The target is a bacterial phage-related protein.

Target sequence: MSYELEYFHPRIQKEIADWPKTIRMDYARLVELLLEFGADLKMPHSKAMGDGLFELRAKGKEGIGRAFFCFMKGKRIVILHTFIKKTQTTPQRELDKARQRMKEVINAKE

Starting minibinder sequence: ESPRESLQSLLSNILLLVGLFGRITRSMARRIRRLIRRGLRSKNPRVRRLARVLGRIAERFIREARRSDDVEGVARRYIAEVKRA

Predicted complex (target, then binder):
Amino acid sequence: MSYELEYFHPRIQKEIADWPKTIRMDYARLVELLLEFGADLKMPHSKAMGDGLFELRAKGKEGIGRAFFCFMKGKRIVILHTFIKKTQTTPQRELDKARQRMKEVINAKE
Amino acid sequence: ESPRESLQSLLSNILLLVGLFGRITRSMARRIRRLIRRGLRSKNPRVRRLARVLGRIAERFIREARRSDDVEGVARRYIAEVKRA
């Protein structure tokens, strides 16, 4: 109930705002659920990717918007990396980028 | 991160979420109000003053978003106002 939403970088917000409308709306729905339920949110709404990394999949007519996120102390959720892909597979490069950003966020906090 | 946890940034994130969703839910309104209440209780008087200003902006946003058929546009306008506060 008390989770707060953060983004790794403001550019991510701008990227999501440019997503096709149906994907943006589904993203917002999933994020609302995530903020309400936090770590209690489970499949199919949230997928664990290992090592504290998680993924939301916002489905729309134009494809699938993927949002990688992690939990931080103080009931904070940080959106780390986003992309759109039509297939269900997650390319390794996107996963690697999300994991790098997660490390940066953790290292920036004490 | 500490610099990105500012009251303005957190409020802007919620307003964006409302705009992306296309309507304001009861949960989103509660989240906005909770954030403002936290700012009003800050030990930092600058944060408390900002929370009073943002609280007035937030209540206008909630009312306007509930009445609008262009919530994305409303959110965009209010995000700009929040960032200027």

All structures and changes in binding described here are computed predictions, not laboratory measurements.

The first candidate makes two edits to the starting binder, Glu1→Met and Asn13→His. Glu1 lies in a loop near the like-charged target Glu6. Asn13, in helix 1, hydrogen-bonds to the target's Leu5 backbone and Gln13 and rests against its Tyr7. The predicted effect is strongly negative, and the starting design remains the baseline. The binder can no longer be placed reliably, so there are no new contacts to examine. Disruption of the asparagine's hydrogen bonds is a plausible cause, although the two edits cannot be separated here.

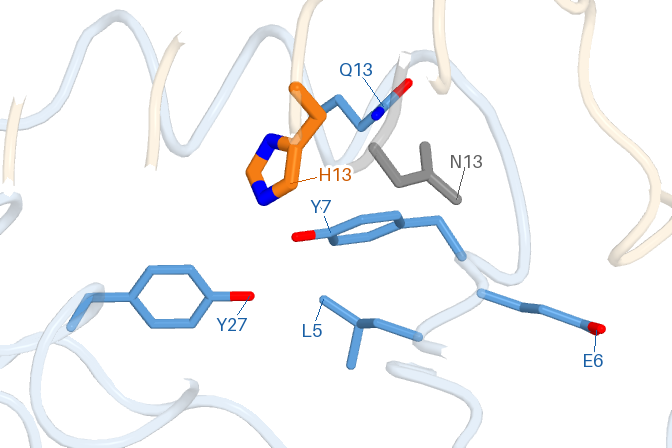
Asn13→His, with the old side chain in gray, the new one in orange, and target Leu5, Glu6, Tyr7, Gln13 and Tyr27 in blue. Each close-up shows one of several predicted models, with close polar atoms joined by dashes; the description keeps to bonds found in a majority of the models.

The next candidate pairs Phe21→Asn in helix 1 with Leu35→Val in helix 2. Phe21 lies against target Ala28 and Arg29, while the binder's Leu35 only grazes target Glu4. The predicted effect is neutral, and neither edit is kept. Asn21 retains the Ala28 contact and Val35 has no steady partner, suggesting that the lost contacts contribute little.

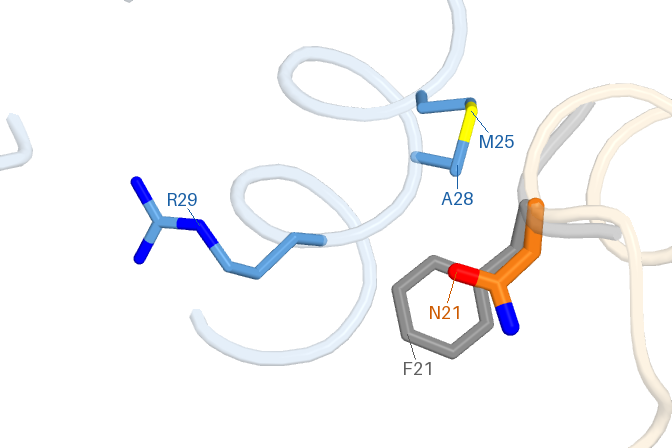
Phe21→Asn beside target Met25, Ala28 and Arg29.

Asn13→Gln lengthens the binder residue that links target Leu5, Tyr7 and Gln13. This candidate is expected to be a much weaker binder and is set aside. No reliable binding arrangement emerges. Glutamine offers the same amide one methylene farther out, so the site probably depends on exactly where the hydrogen-bonding groups sit.

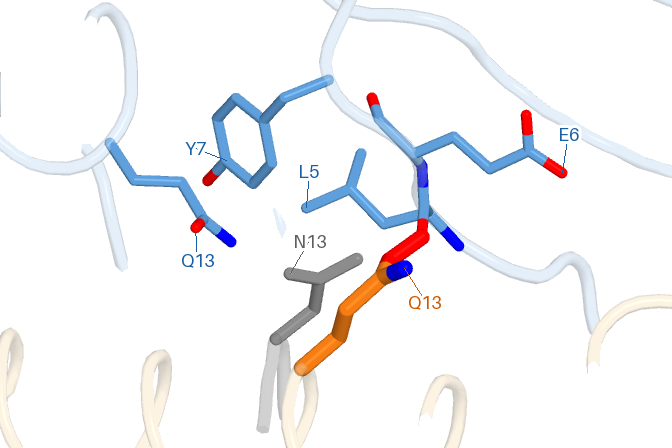
Asn13→Gln with target Leu5, Glu6, Tyr7 and Gln13.

Ser6→Arg replaces a helix 1 residue that has no steady contact with the target. The predicted effect is positive, and the candidate becomes the baseline. Arg6 forms salt bridges with Glu4 and Glu6 on a target strand. Residues two apart on a strand face the same way, so one long, positive side chain can reach both. That attraction apparently outweighs repulsion from nearby target Arg76.

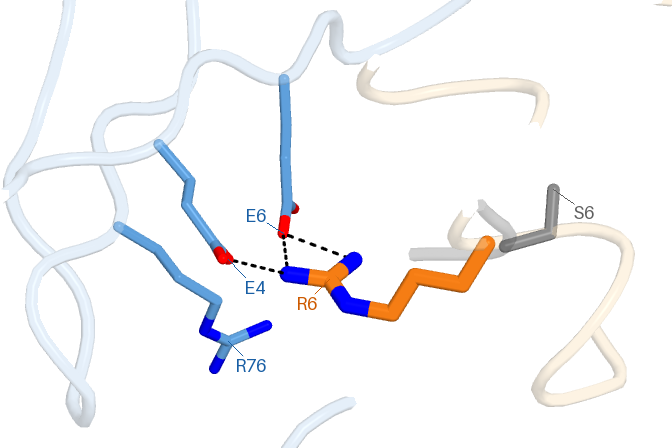
Ser6→Arg with target Glu4, Glu6 and Arg76.

Leu16→Val shortens a helix 1 side chain that leans on target Gln13. Predicted binding is essentially unchanged, and leucine stays. Val16 only brushes Gln13, which suggests that leucine's contact there is worth little.

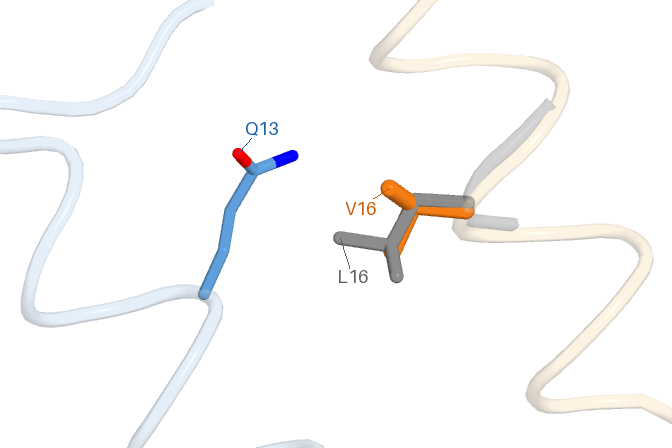
Leu16→Val next to target Gln13.

Arg6→Met puts an uncharged chain in place of the binder's salt-bridge partner for target Glu4 and Glu6. A weaker binder is expected, so the baseline keeps arginine. Met6 makes only glancing contact with Glu6, and a salt bridge between binder Arg31 and target Glu36 also disappears. Length without charge seems insufficient at this position.

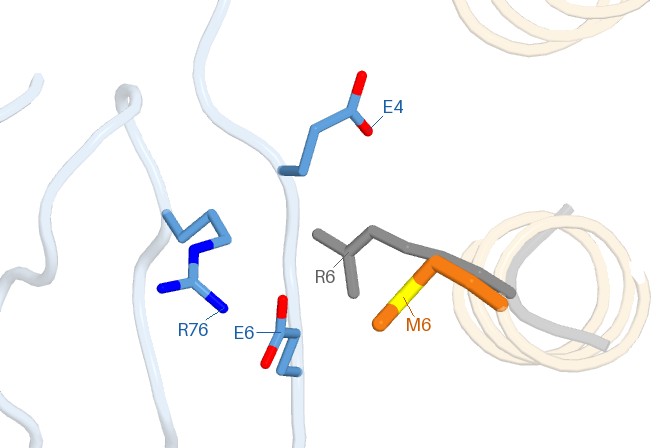
Arg6→Met with target Glu4, Glu6 and Arg76.

Leu16→Phe introduces an aromatic ring where leucine touches target Gln13. The predicted effect is strongly positive, and the edit joins Arg6 in the baseline. Phe16 reaches target Tyr7 as well as Gln13. Nearby, binder Leu17 gains contact with target Leu5, while binder Leu20 loses target Ala17. Fuller packing against the target strand may explain the gain in this setting, though it does not establish that a ring is required.

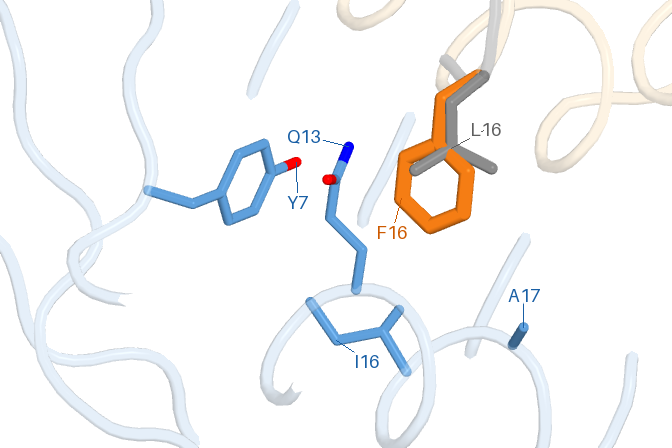
Leu16→Phe among target Tyr7, Gln13, Ile16 and Ala17.

Phe16→Asn and Arg31→Met come together in the following candidate. Phe16 touches target Tyr7 and Gln13. Arg31, in helix 2, hydrogen-bonds to the target's Tyr3 backbone, lies against its Leu35 and pairs with its Glu36. The predicted effect is neutral, leaving the baseline as it is. Asn16 scarcely reaches Gln13, and Met31 lies against target Glu32 and Leu35. Binder Thr25 and Ser27 also settle against Glu32, while packing against target Leu5 passes from binder Leu17 to Asn13. These contacts may offset the loss of the ring, but neither edit is tested alone.

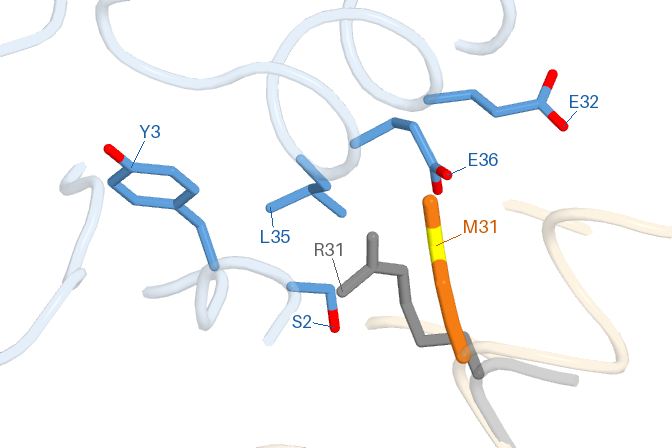
Arg31→Met with target Ser2, Tyr3, Glu32, Leu35 and Glu36.

Arg4→Pro alters a residue near the start of helix 1 that has no lasting target contact. The candidate is expected to bind about as well as the baseline and is not retained. Pro4 likewise finds no partner, and binder Leu20 loses contact with target Ile16. Proline is often tolerated in a helix's first turn, which may apply here.

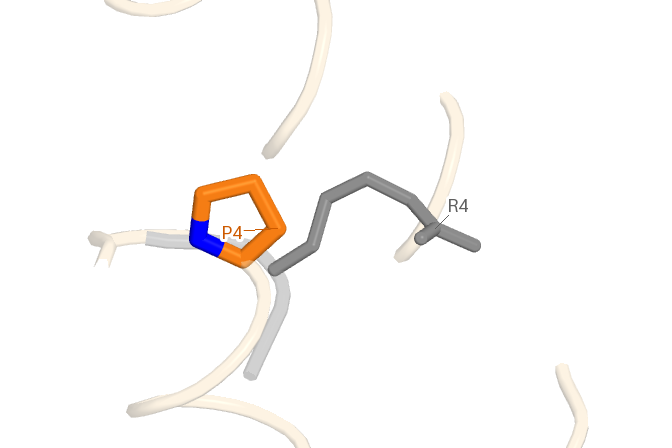
Arg4→Pro, with no target residue close enough to be drawn.

Another candidate combines Asn13→Tyr with Leu20→Thr, both in helix 1. Asn13 hydrogen-bonds to target Leu5 and Gln13, and Leu20 nestles among target Ile16, Arg24 and Tyr27. The predicted effect is negative, and both edits are dropped. The binder shifts on the target: Tyr13 meets target Leu5, Val31, Glu32 and Leu35, with a hydrogen bond to Glu32, and Thr20 meets target Arg24 and Met25. Binder Phe16 leaves target Tyr7 and Gln13 for Ala17. Added bulk at one position and reduced hydrophobic surface at the other may together favor a poorer seating.

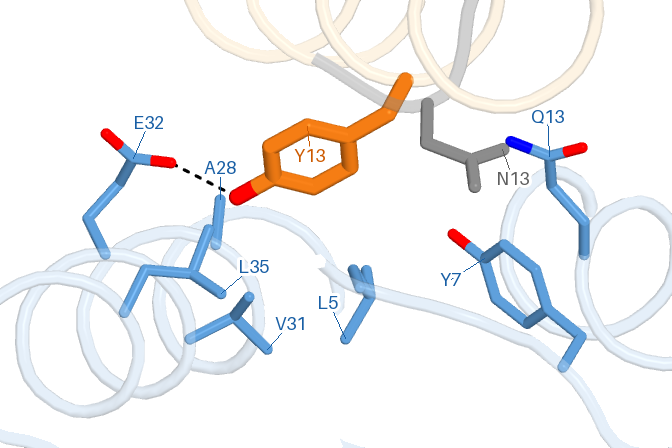
Asn13→Tyr with target residues including Leu5, Tyr7, Gln13, Val31, Glu32 and Leu35.

Asn13→Glu is paired with Leu17→Ile, changing the same hydrogen-bonding residue and a helix 1 leucine that contacts target Leu5, Ala28 and Val31. This candidate is expected to be a weaker binder, and the baseline stands. Glu13 hydrogen-bonds to target Tyr7 and Gln13 but not to the Leu5 backbone. Ile17 loses Leu5, and binder Phe16 loses Tyr7. A charged glutamate cannot donate a hydrogen bond as asparagine can, which may matter, although isoleucine's different branching could also contribute.

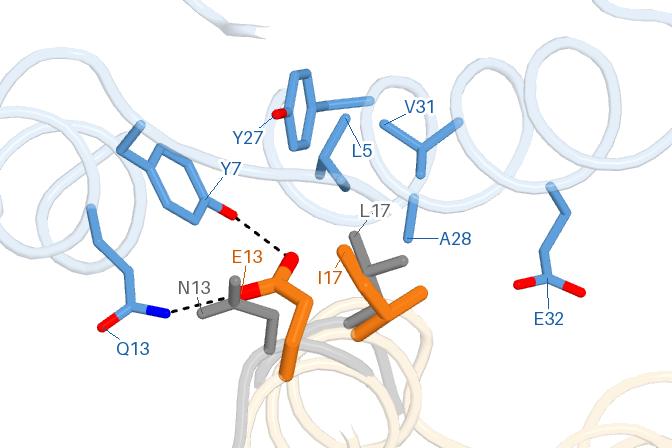
Leu17→Ile and Asn13→Glu with target residues including Leu5, Tyr7, Gln13, Ala28 and Val31.

Glu1→Met and Ile14→Leu affect the binder's opening loop and helix 1, where neither old residue steadily touches the target in the baseline. The predicted effect is positive, and both edits are carried forward. Met1 has no steady partner, and Leu14 just grazes target Leu35. Binder Asn13 gains packing against target Leu5, while target Glu32 trades a hydrogen bond with binder Thr25 for a salt bridge with binder Arg31. A subtle adjustment of fit is possible, but the edited residues' own contacts do not explain the gain.

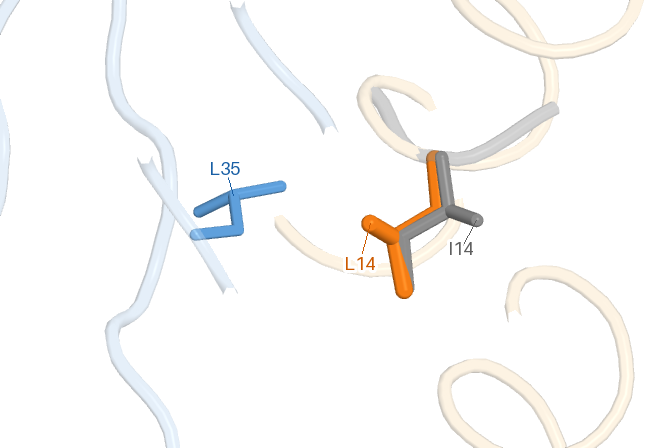
Ile14→Leu near target Leu35.

Arg31→Tyr replaces a binder residue that now bridges target Glu32 and Glu36 and touches target Leu35. Little change in binding is predicted, so arginine remains. Tyr31 lies against target Ser2, Tyr3 and Leu35 and hydrogen-bonds to the backbones of the latter two. These interactions seem to make up for the salt bridges.

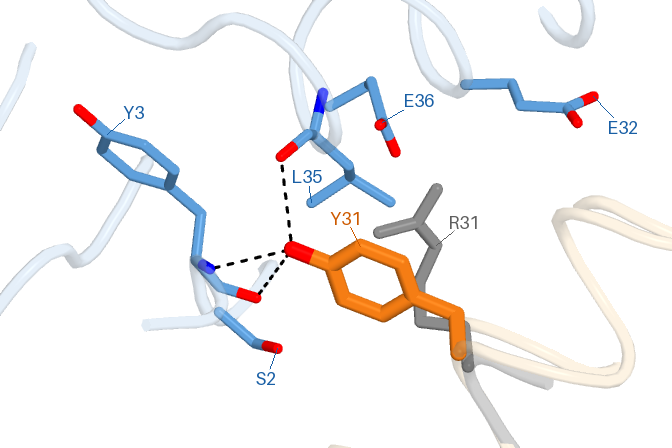
Arg31→Tyr with target Ser2, Tyr3, Glu32, Leu35 and Glu36.

Arg38→Phe changes a helix 2 residue that lies along target Glu4 and forms a salt bridge with it. The predicted effect is neutral, and the edit is not kept. Phe38 touches the target's Met1 instead. Either the salt bridge is worth little or the new nonpolar contact compensates for it.

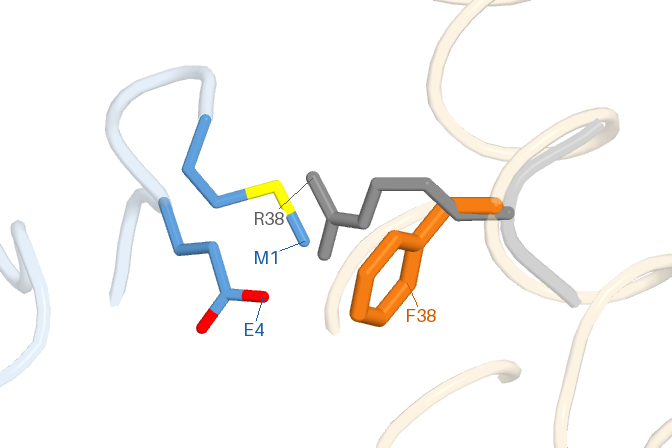
Arg38→Phe beside target Met1 and Glu4.

Asn13→His is next combined with Met28→Gln. Asn13 engages target Leu5, Tyr7 and Gln13, while Met28, in helix 2, rests on target Glu32. The pair is expected to give a weaker binder and is set aside. Gln28 keeps the Glu32 contact. His13 preserves the hydrogen bond to the Leu5 backbone but loses the one to Gln13, and binder Leu17 loses target Ala28. Histidine's incomplete imitation of asparagine is the likelier cause, though it is not isolated.

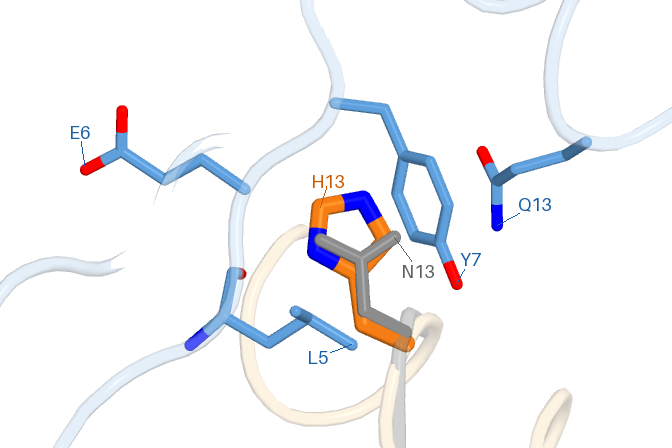
Asn13→His with target Leu5, Glu6, Tyr7 and Gln13.

Arg31→Lys changes the positive group on the binder residue that pairs with target Glu32 and Glu36 and touches target Leu35. The predicted effect is neutral, and the baseline is unchanged. Lys31 keeps the Leu35 contact and the Glu36 salt bridge, and the backbone of binder Met28 gains a hydrogen bond to Glu32. The salt bridge to Glu32 thus appears replaceable.

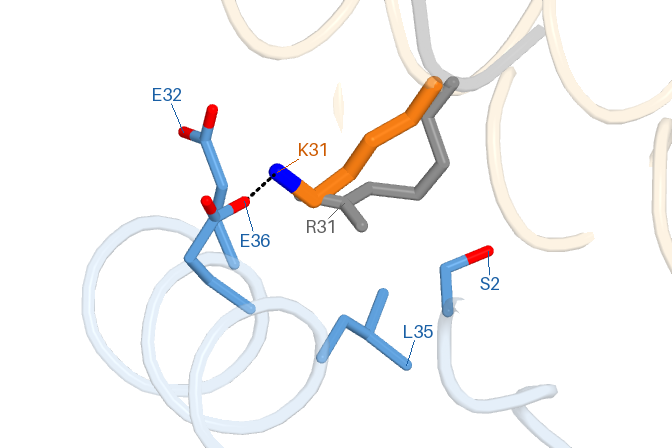
Arg31→Lys with target Ser2, Glu32, Leu35 and Glu36.

Phe16→Tyr and Phe21→Asp alter two rings on helix 1. The first contacts target Tyr7, Gln13 and Ile16, and the second target Ala28 and Arg29. Binding is expected to stay about the same, and neither edit is adopted. Tyr16 still touches Tyr7 and Gln13 and adds a hydrogen bond to the Gln13 backbone. Asp21 loses the ring's contacts and sits near the like-charged target Glu32. Both edits may be nearly neutral, or a gain from one may mask a cost from the other.

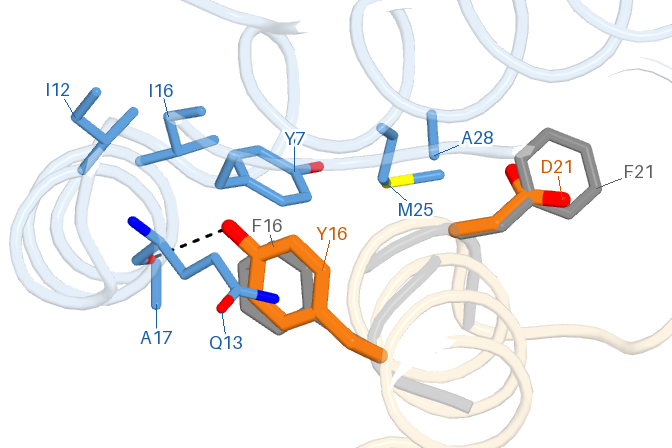
Phe16→Tyr and Phe21→Asp with target residues including Tyr7, Gln13, Ile16, Met25 and Ala28.

The best design overall carries Glu1→Met, Ser6→Arg, Ile14→Leu and Leu16→Phe. It is expected to be a much stronger binder than the starting design, and its interface is predicted with confidence.

Final sequence: MSPRERLQSLLSNLLFLVGLFGRITRSMARRIRRLIRRGLRSKNPRVRRLARVLGRIAERFIREARRSDDVEGVARRYIAEVKRA

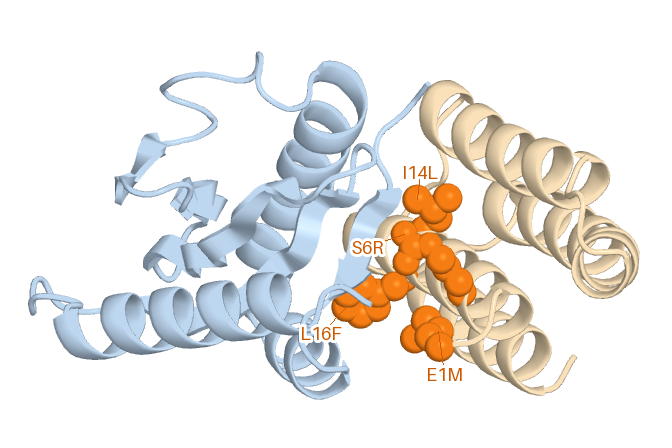
The whole final complex, with the target in pale blue, the binder in pale orange and the side chains that differ from the start as orange spheres.

Against this target, the predictions favor a binder whose first helix carries most of the interface. They favor a positive side chain at position 6, facing target Glu4 and Glu6, and asparagine at 13, bonding to both the target's Leu5 backbone and its Gln13. At 16, phenylalanine reaches target Tyr7 and is much preferred to leucine, although tyrosine and asparagine each hold level when paired with another edit. Binder Leu17 and Leu20 supply hydrophobic contact around target Leu5, Ile16, Tyr27, Ala28 and Val31, but their individual importance is untested. Binder Met1 and Leu14 are supported only as a pair.

The predictions allow more freedom elsewhere on the binder. Position 21 does not need its ring, position 31 accepts arginine, lysine or tyrosine against target Leu35, and position 38 accepts arginine or phenylalanine. They argue against removing the charge at position 6 and, above all, against replacing Asn13, since every candidate with a larger side chain there is expected to be a weaker binder.